The target is a phage portal protein from Lysinibacillus fusiformis, possibly just one domain of it. The site centres on an acidic strand, flanked by hydrophobic residues, loops and a short stretch of helix.

Target sequence: MEDILTEIQKLVLGVLNAQKLTTIAYGTVISVSPLQVQVDQKLTLKEEQLMLSRAVMDYEVEMSVNSGAKQIYKIHNGLIQGDKVTLIRNHGGRQYLIIDKEVV

Starting nanobody: QVQLQESGGGLVQAGGSLRLSCAASGTMFNIIIMGWYRQAPGKEREFVATISNLGSTDYADSVKGRFTISRDNAKNTVYLQMNSLKPEDTAVYYCAVSYSYSGFRNGRARYWGQGTQVTVSS

Structure prediction before any mutation:
């Protein structure tokens, strides 16, 4: 017979797990059209579940080199198949933000 | 979530001009590359124009020199100025947002507007 402290701990852990708290996840881009990210063998995130940070998008920046004039540069960080990504799951688990990708 | 609302479509005679607007609302986190597609009856959507976060533009060959895309970041609005309109420009015009330049050219937009009809009569 388990003691009451053990039963309370099980109950608290069950409640916390059911809330699907914010956490870090890791995945691999398996498709880009549509965007899909596989987190494990049983979980593949679909495009509507994914938000992207600028770190995994194409964008432009204005930069200068040394004391030269400012110039526009294109940052080609857009996702491709095979990219390994770090994600944040939002509270409730309905949305994942891709915050970064591994650079090799 | 990003929501896109197009306006400015209508009926115009060939040789005329129209200016389309696309206002973006909702979460602005991911609005970096915006642009326009169009879809004529019985055809697939085709790329029209794109504009970057810093105002760099790209155009489909069929509209280059006649259409101008611009962006007003203070209003979160993108415009498409369409001049020298031809009957073959008749289509539903869609505002779109993408995460990559090549993705936009290839029809891979993340968010789409509902579209605005442009009809060019001869």
């Amino acid at each position: 017979m388990e003691d009451i402290l053990t039963e309370i701990q099980k109950l608290v852990l069950g409640v916390l797990n059911a809330q699907k708290l914010t956490t870090i996840a890791y995945g691999t881009v398996i498709s880009v059209s549509p965007l899909q990210v596989q987190v494990d063998q049983k979980l593949t995130l679909k495009e509507e579940q994914l938000m992207l940070s600028r770190a995994v998008m194409d964008y432009e920046v204005e930069m200068s080199v040394n004391s030269g004039a400012k110039q526009i540069y294109k940052i080609h960080n857009g996702l491709i198949q095979g990219d390994k990504v770090t994600l944040i799951r939002n509270h409730g688990g309905r949305q994942y933000l891709i915050i970064d990708k591994e650079v090799v | 979530q990003v929501q896109l609302q197009e306006s400015g479509g209508g009926l115009v005679q060939a040789g005329g001009s129209l200016r389309l607007s696309c206002a973006a609302s909702g979460t602005m986190f991911n609005i970096i590359i915006m642009g326009w597609y169009r879809q004529a009856p019985g055809k697939e959507r085709e790329f029209v124009a794109t504009i970057s976060n810093l105002g760099s533009t790209d155009y489909a060959d069929s509209v280059k020199g006649r259409f101008t895309i611009s962006r007003d970041n203070a209003k979160n609005t993108v415009y498409l100025q369409m001049n020298s309109l031809k009957p073959e420009d008749t289509a539903v015009y869609y505002c779109a947002v993408s995460y990559s330049y090549s993705g936009f050219r290839n029809g891979r937009a993340r968010y789409w507007g509902q579209g605005t009809q442009v009809t060019v009569s001869s």

Numbering is sequential along each chain, without an antibody numbering scheme. Nothing here was measured: the structures were predicted, and each change in binding reflects how the prediction rated that variant's interface.

The first trial was R110H. The nanobody's Arg110, in CDR3, lay against the target's Glu47 and hydrogen-bonded to the backbone of Glu47 and Leu50. Predicted binding was weaker, and the starting design remained the current lead. The variant had no reliable pose, but histidine is shorter and usually neutral, so it probably could not reach the same backbone atoms.

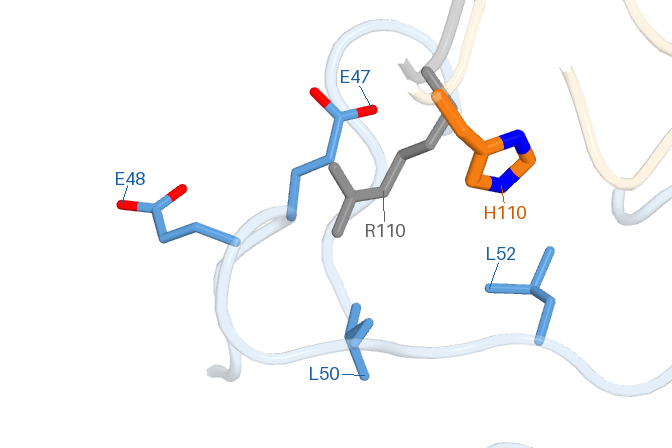
R110H laid onto the earlier pose near Glu47 and Leu50, with the old side chain gray, the new one orange and target residues blue. Only one of the repeated predictions is pictured each time, with dashes for its possible hydrogen bonds; only those that persist from model to model count as bonds in the text.

Next came N53L+Y101W. Asn53, in CDR2, touched the target's Glu60 and hydrogen-bonded to its backbone. Tyr101, in CDR3, made a backbone hydrogen bond to Asp58 and rested on the target's Asp58, Tyr59 and Lys74. Computed binding went down sharply, with no trustworthy placement. Leucine's side chain cannot hydrogen-bond, though this trial alone could not assign blame.

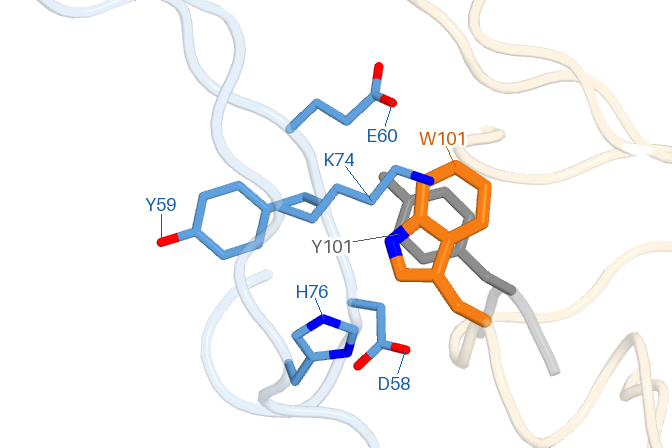
Y101W beside the target's Asp58, Tyr59, Glu60 and Lys74.

I32F+Y101W paired the same tryptophan with a mutation of CDR1's Ile32, which touched the target's Tyr59. This ranked better and became the current lead. Phe32 spread across Arg54, Met57 and Tyr59, while Trp101 kept the backbone bond and lay on Asp58, Tyr59 and Glu60. Broader rings plausibly covered the surface better, although their shares could not be separated. With tryptophan accommodated here, N53L looked the likelier problem in the previous trial.

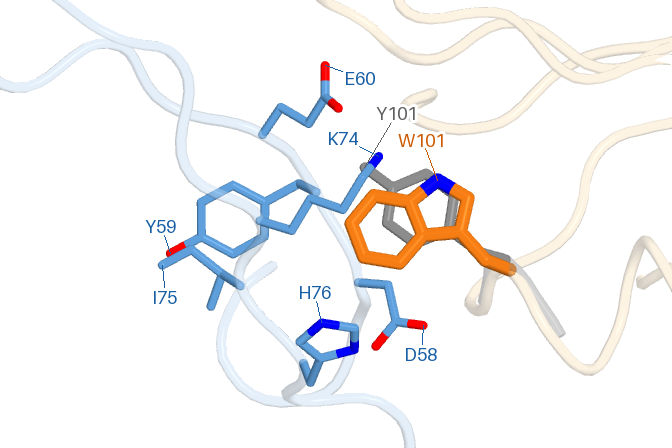
Y101W with the target's Asp58 to Glu60 and Lys74 to His76.

S56W replaced a CDR2 serine that hydrogen-bonded to the target's Glu60. The modelled interaction got much weaker, and the nanobody's position became uncertain. A small hydroxyl suits a carboxylate, and the indole probably removed that pairing while crowding the loop.

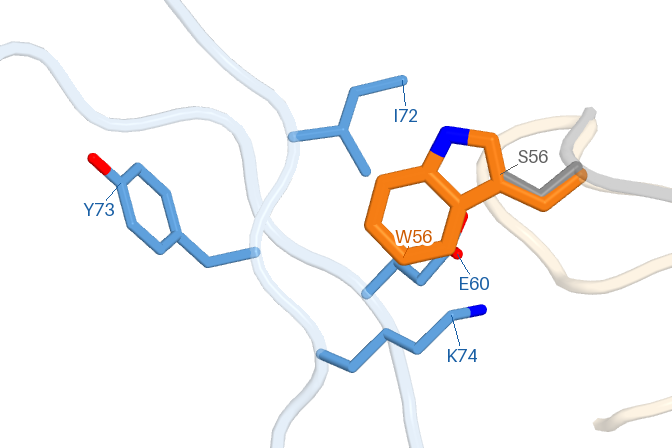
S56W laid onto the earlier pose, near the target's Glu60, Ile72 and Lys74.

S52P+N53Y changed neighbouring CDR2 residues that both touched and hydrogen-bonded to the target's Glu60. The pair ranked far lower and gave no dependable pose. Proline lacks a hydrogen-bond donor and constrains the backbone, while tyrosine is much bulkier than asparagine, so either could have disturbed the fit.

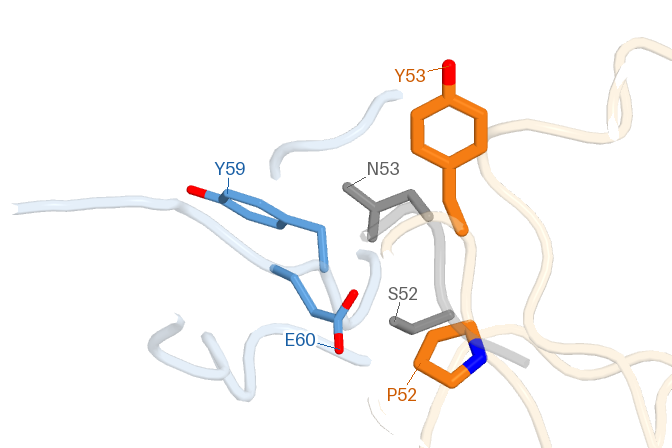
S52P+N53Y next to the target's Tyr59 and Glu60.

In F32Y+I33V+S100Q, the outgoing Phe32 covered the target's Arg54, Met57 and Tyr59, while the nanobody's Ile33 and Ser100 both touched Asp58. Predicted binding was far weaker. Without a credible complex, I could not tell whether the added hydroxyl, the trimmed isoleucine or the longer glutamine mattered most.

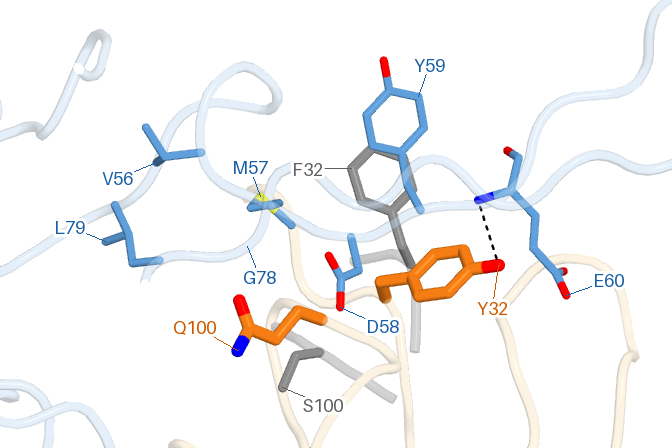
F32Y and S100Q around the target's Met57, Asp58 and Tyr59.

W101E swapped out the tryptophan that lay along the target's Asp58, Tyr59 and Glu60 and made a backbone bond to Asp58. Computed binding fell steeply, and no convincing pose emerged. Glutamate likely hurt by both removing the aromatic surface and bringing a negative charge to an acidic strand.

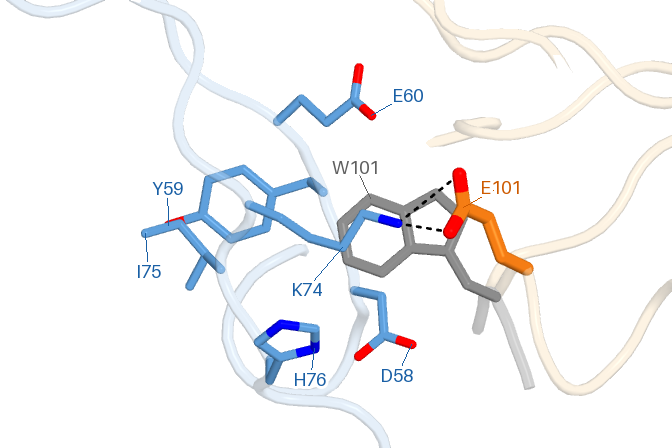
W101E beside the target's Asp58, Tyr59, Glu60 and Lys74.

L54F+S56Y+Y99D spanned CDR2 and CDR3. Leu54 sat against the target's Glu60, Val61 and Ile72, and Ser56 bonded to Glu60. Tyr99 rested on Leu52 and Met57, its backbone paired with that of Asp58. The variant ranked far worse and could not be placed with confidence. Extra bulk in CDR2 and a carboxylate against hydrophobic residues were both plausible causes.

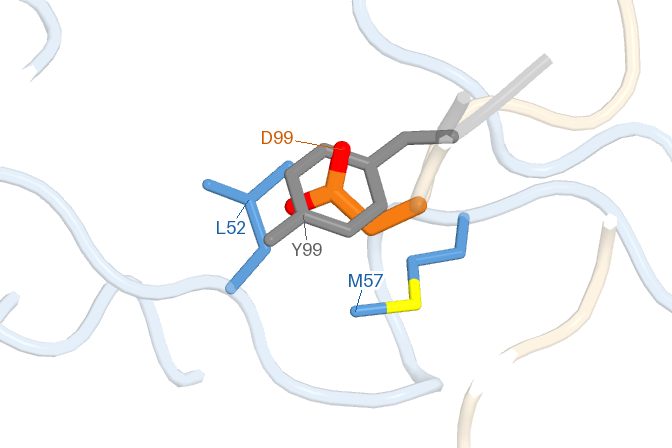
Y99D laid onto the earlier pose, by the target's Leu52 and Met57.

L54I+Y99N+W101I altered Leu54, by the target's Val61 and Ile72, along with Tyr99 and Trp101, which both bonded to Asp58 through the backbone. The modelled interaction weakened greatly, leaving the binding mode unresolved. Giving up both CDR3 rings may have cost too much packing, but the branched isoleucine at 54 could also have contributed.

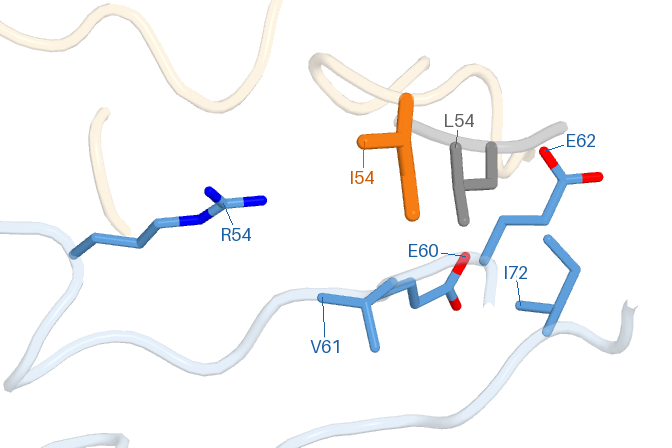
L54I near the target's Glu60, Val61, Glu62 and Ile72.

Then came F29W+F32D+R110W. In the current lead, CDR1's Phe29 only grazed the target's Leu52, Phe32 covered Arg54, Met57 and Tyr59, and Arg110 bonded to the backbone of Glu47. This ranked much lower, with no reliable pose. Aspartate seemed a poor substitute for a ring on methionine and tyrosine, and Arg110 had already proved sensitive, but no mutation was isolated.

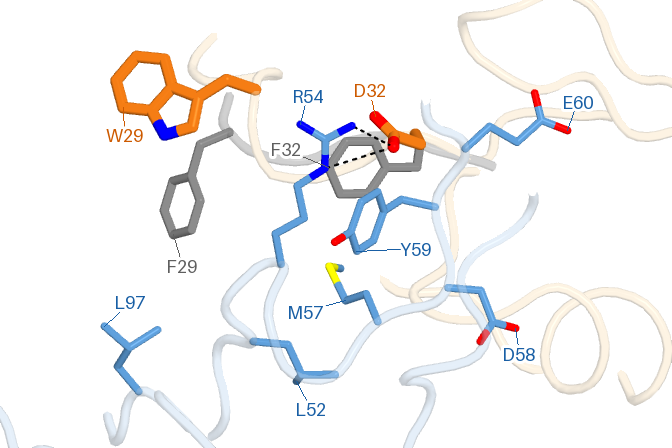
F32D and F29W with the target's Leu52, Arg54, Met57, Tyr59 and Leu97.

F32L+N53R changed that same Phe32 together with Asn53, which bonded to the backbone of the target's Glu60. Predicted binding was much weaker, and the pose was again uncertain. Arginine might seem a natural partner for glutamate, but a short amide may fit against the backbone better. Losing the ring at 32 was another possible cause.

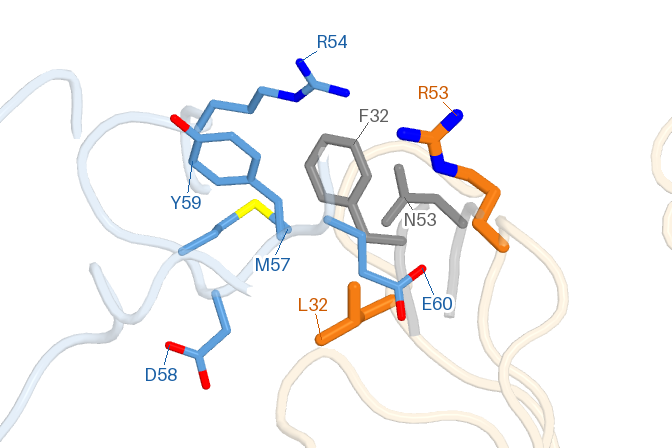
F32L+N53R near the target's Arg54, Met57, Tyr59 and Glu60.

N30G+Y99T+R108K involved Asn30, which touched the target's Met57, Tyr99, on Leu52 and Met57, and Arg108, against Ser33. Computed binding went up, making this the current lead. Gly30 only brushed Met57, Lys108 stayed on Ser33, and Thr99 kept tyrosine's partners, including the backbone bond to Asp58. Elsewhere, Phe29 reached the target's Leu97 and Arg110 formed a salt bridge with Glu47. Smaller side chains may have let the nanobody settle more closely.

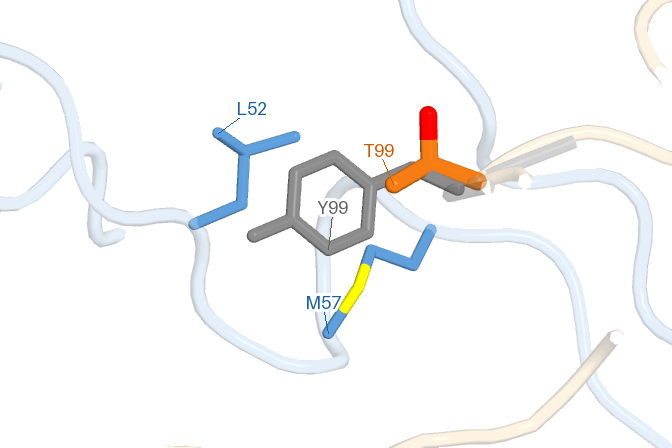
Y99T against the target's Leu52 and Met57.

T99Y put tyrosine back in place of the threonine that touched the target's Leu52 and Met57 and bonded to Asp58. It ranked worse, so Thr99 stayed. Tyrosine made the same local contacts, but Phe29 lost Met51 and Leu97, and Trp101 lost Lys74. Threonine was therefore preferred in this background, perhaps because the ring held other parts of the nanobody away from the target.

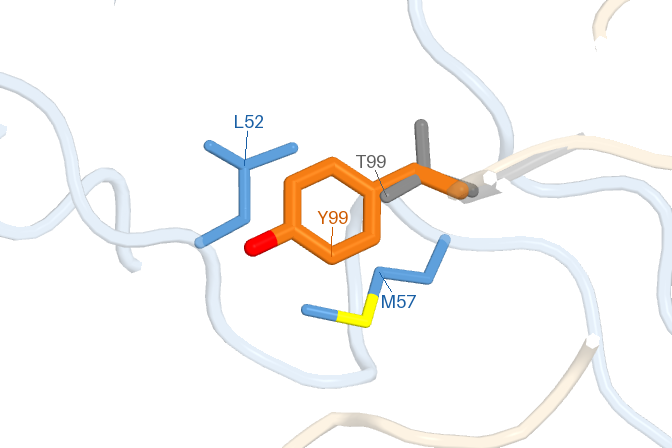
T99Y beside the target's Leu52 and Met57.

G103L added a side chain at a CDR3 position with no consistent target contact. The modelled interaction got stronger, and the variant took over as the current lead. Leu103 merely skimmed the target's Val32. However, Leu54 gained a backbone bond to Glu60, Ser100 met Asp58 and Trp101 reached Ile75, while the Ser52 hydrogen bond and the Arg110 salt bridge disappeared. The benefit was probably indirect, perhaps from restricting a flexible loop.

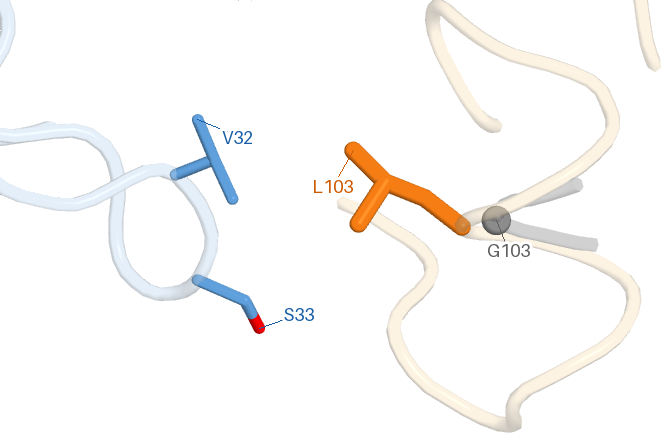
G103L near the target's Val32 and Ser33.

S102D changed a CDR3 serine in only slight contact with the target's Asp58. Computed binding went down. Asp102 made no lasting contact, and the gains just made by Leu54, Ser100 and Trp101 were lost. Repulsion from Asp58 may have shifted the loop.

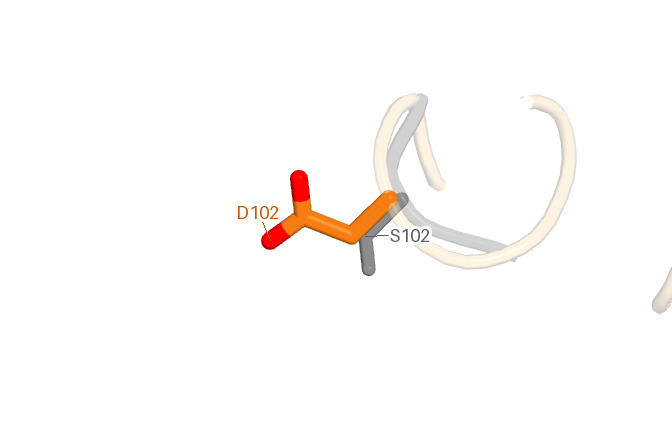
S102D, with no target residue close enough to be drawn.

S52E+S56R replaced Ser52, which now simply rested on the target's Glu60, and Ser56, which still hydrogen-bonded to it. The design ranked far lower and had no dependable pose. Glu52 could have repelled Glu60, and either long side chain could have crowded it.

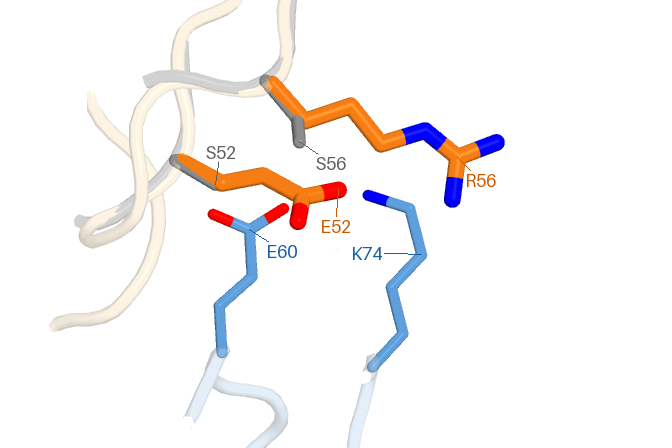
S52E+S56R laid onto the earlier pose, near the target's Glu60 and Lys74.

S56W was tried again in the current lead, where Ser56 still bonded to the target's Glu60. Predicted binding was far weaker, with no credible placement. The same result in both backgrounds suggested that this spot needs a small polar residue.

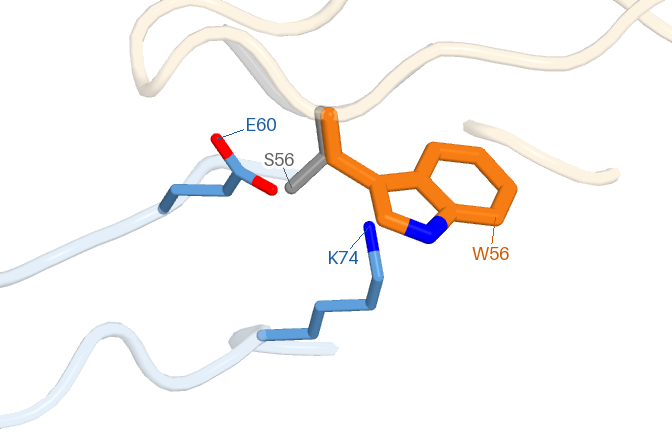
S56W laid onto the earlier pose beside the target's Glu60 and Lys74.

The best design overall carried N30G+I32F+Y99T+Y101W+G103L+R108K. It ranked far higher than the start, although its predicted interface was only moderately confident.

Final nanobody: QVQLQESGGGLVQAGGSLRLSCAASGTMFGIFIMGWYRQAPGKEREFVATISNLGSTDYADSVKGRFTISRDNAKNTVYLQMNSLKPEDTAVYYCAVSTSWSLFRNGKARYWGQGTQVTVSS

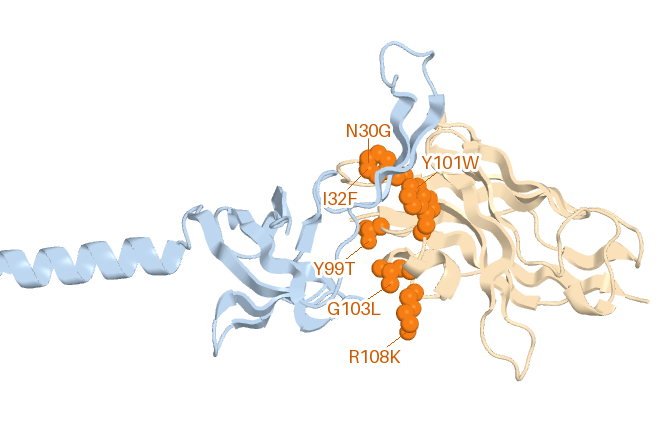
The whole final complex, with the target pale blue, the nanobody pale orange and side chains that differ from the start as orange spheres.

The predictions favored a binder built around the target's Asp58 to Glu60 strand. Backbone bonds from nanobody positions 99 and 101 held Asp58, while Asn53, Leu54 and Ser56 bonded to Glu60, with Ser52 alongside. Small polar residues at 52, 53 and 56 appeared to suit that spot, and Leu54 supplied hydrophobic packing on Val61 and Ile72.

On the flanking surfaces, the predictions favored aromatic rings: Phe32 over the target's Arg54, Met57 and Tyr59, Trp101 along the strand and against Lys74 to His76, and Phe29 on Met51, Ser53 and Leu97. Position 99 did better with compact threonine than tyrosine, and 103 with leucine than glycine. Arginine at 110 served the backbone of Glu47 and Leu50, with the framework's Gln1 also bonding to Leu50 and Gln95. Gly30 and Lys108 were never tested alone.

The clearest things to avoid, by these predictions, were acidic residues at 101 or 102, tryptophan at 56 and histidine at 110. Every variant that replaced Ser52, Asn53, Leu54 or Phe32 also ranked far worse, but always in combination with other mutations, so the case for keeping each is less certain.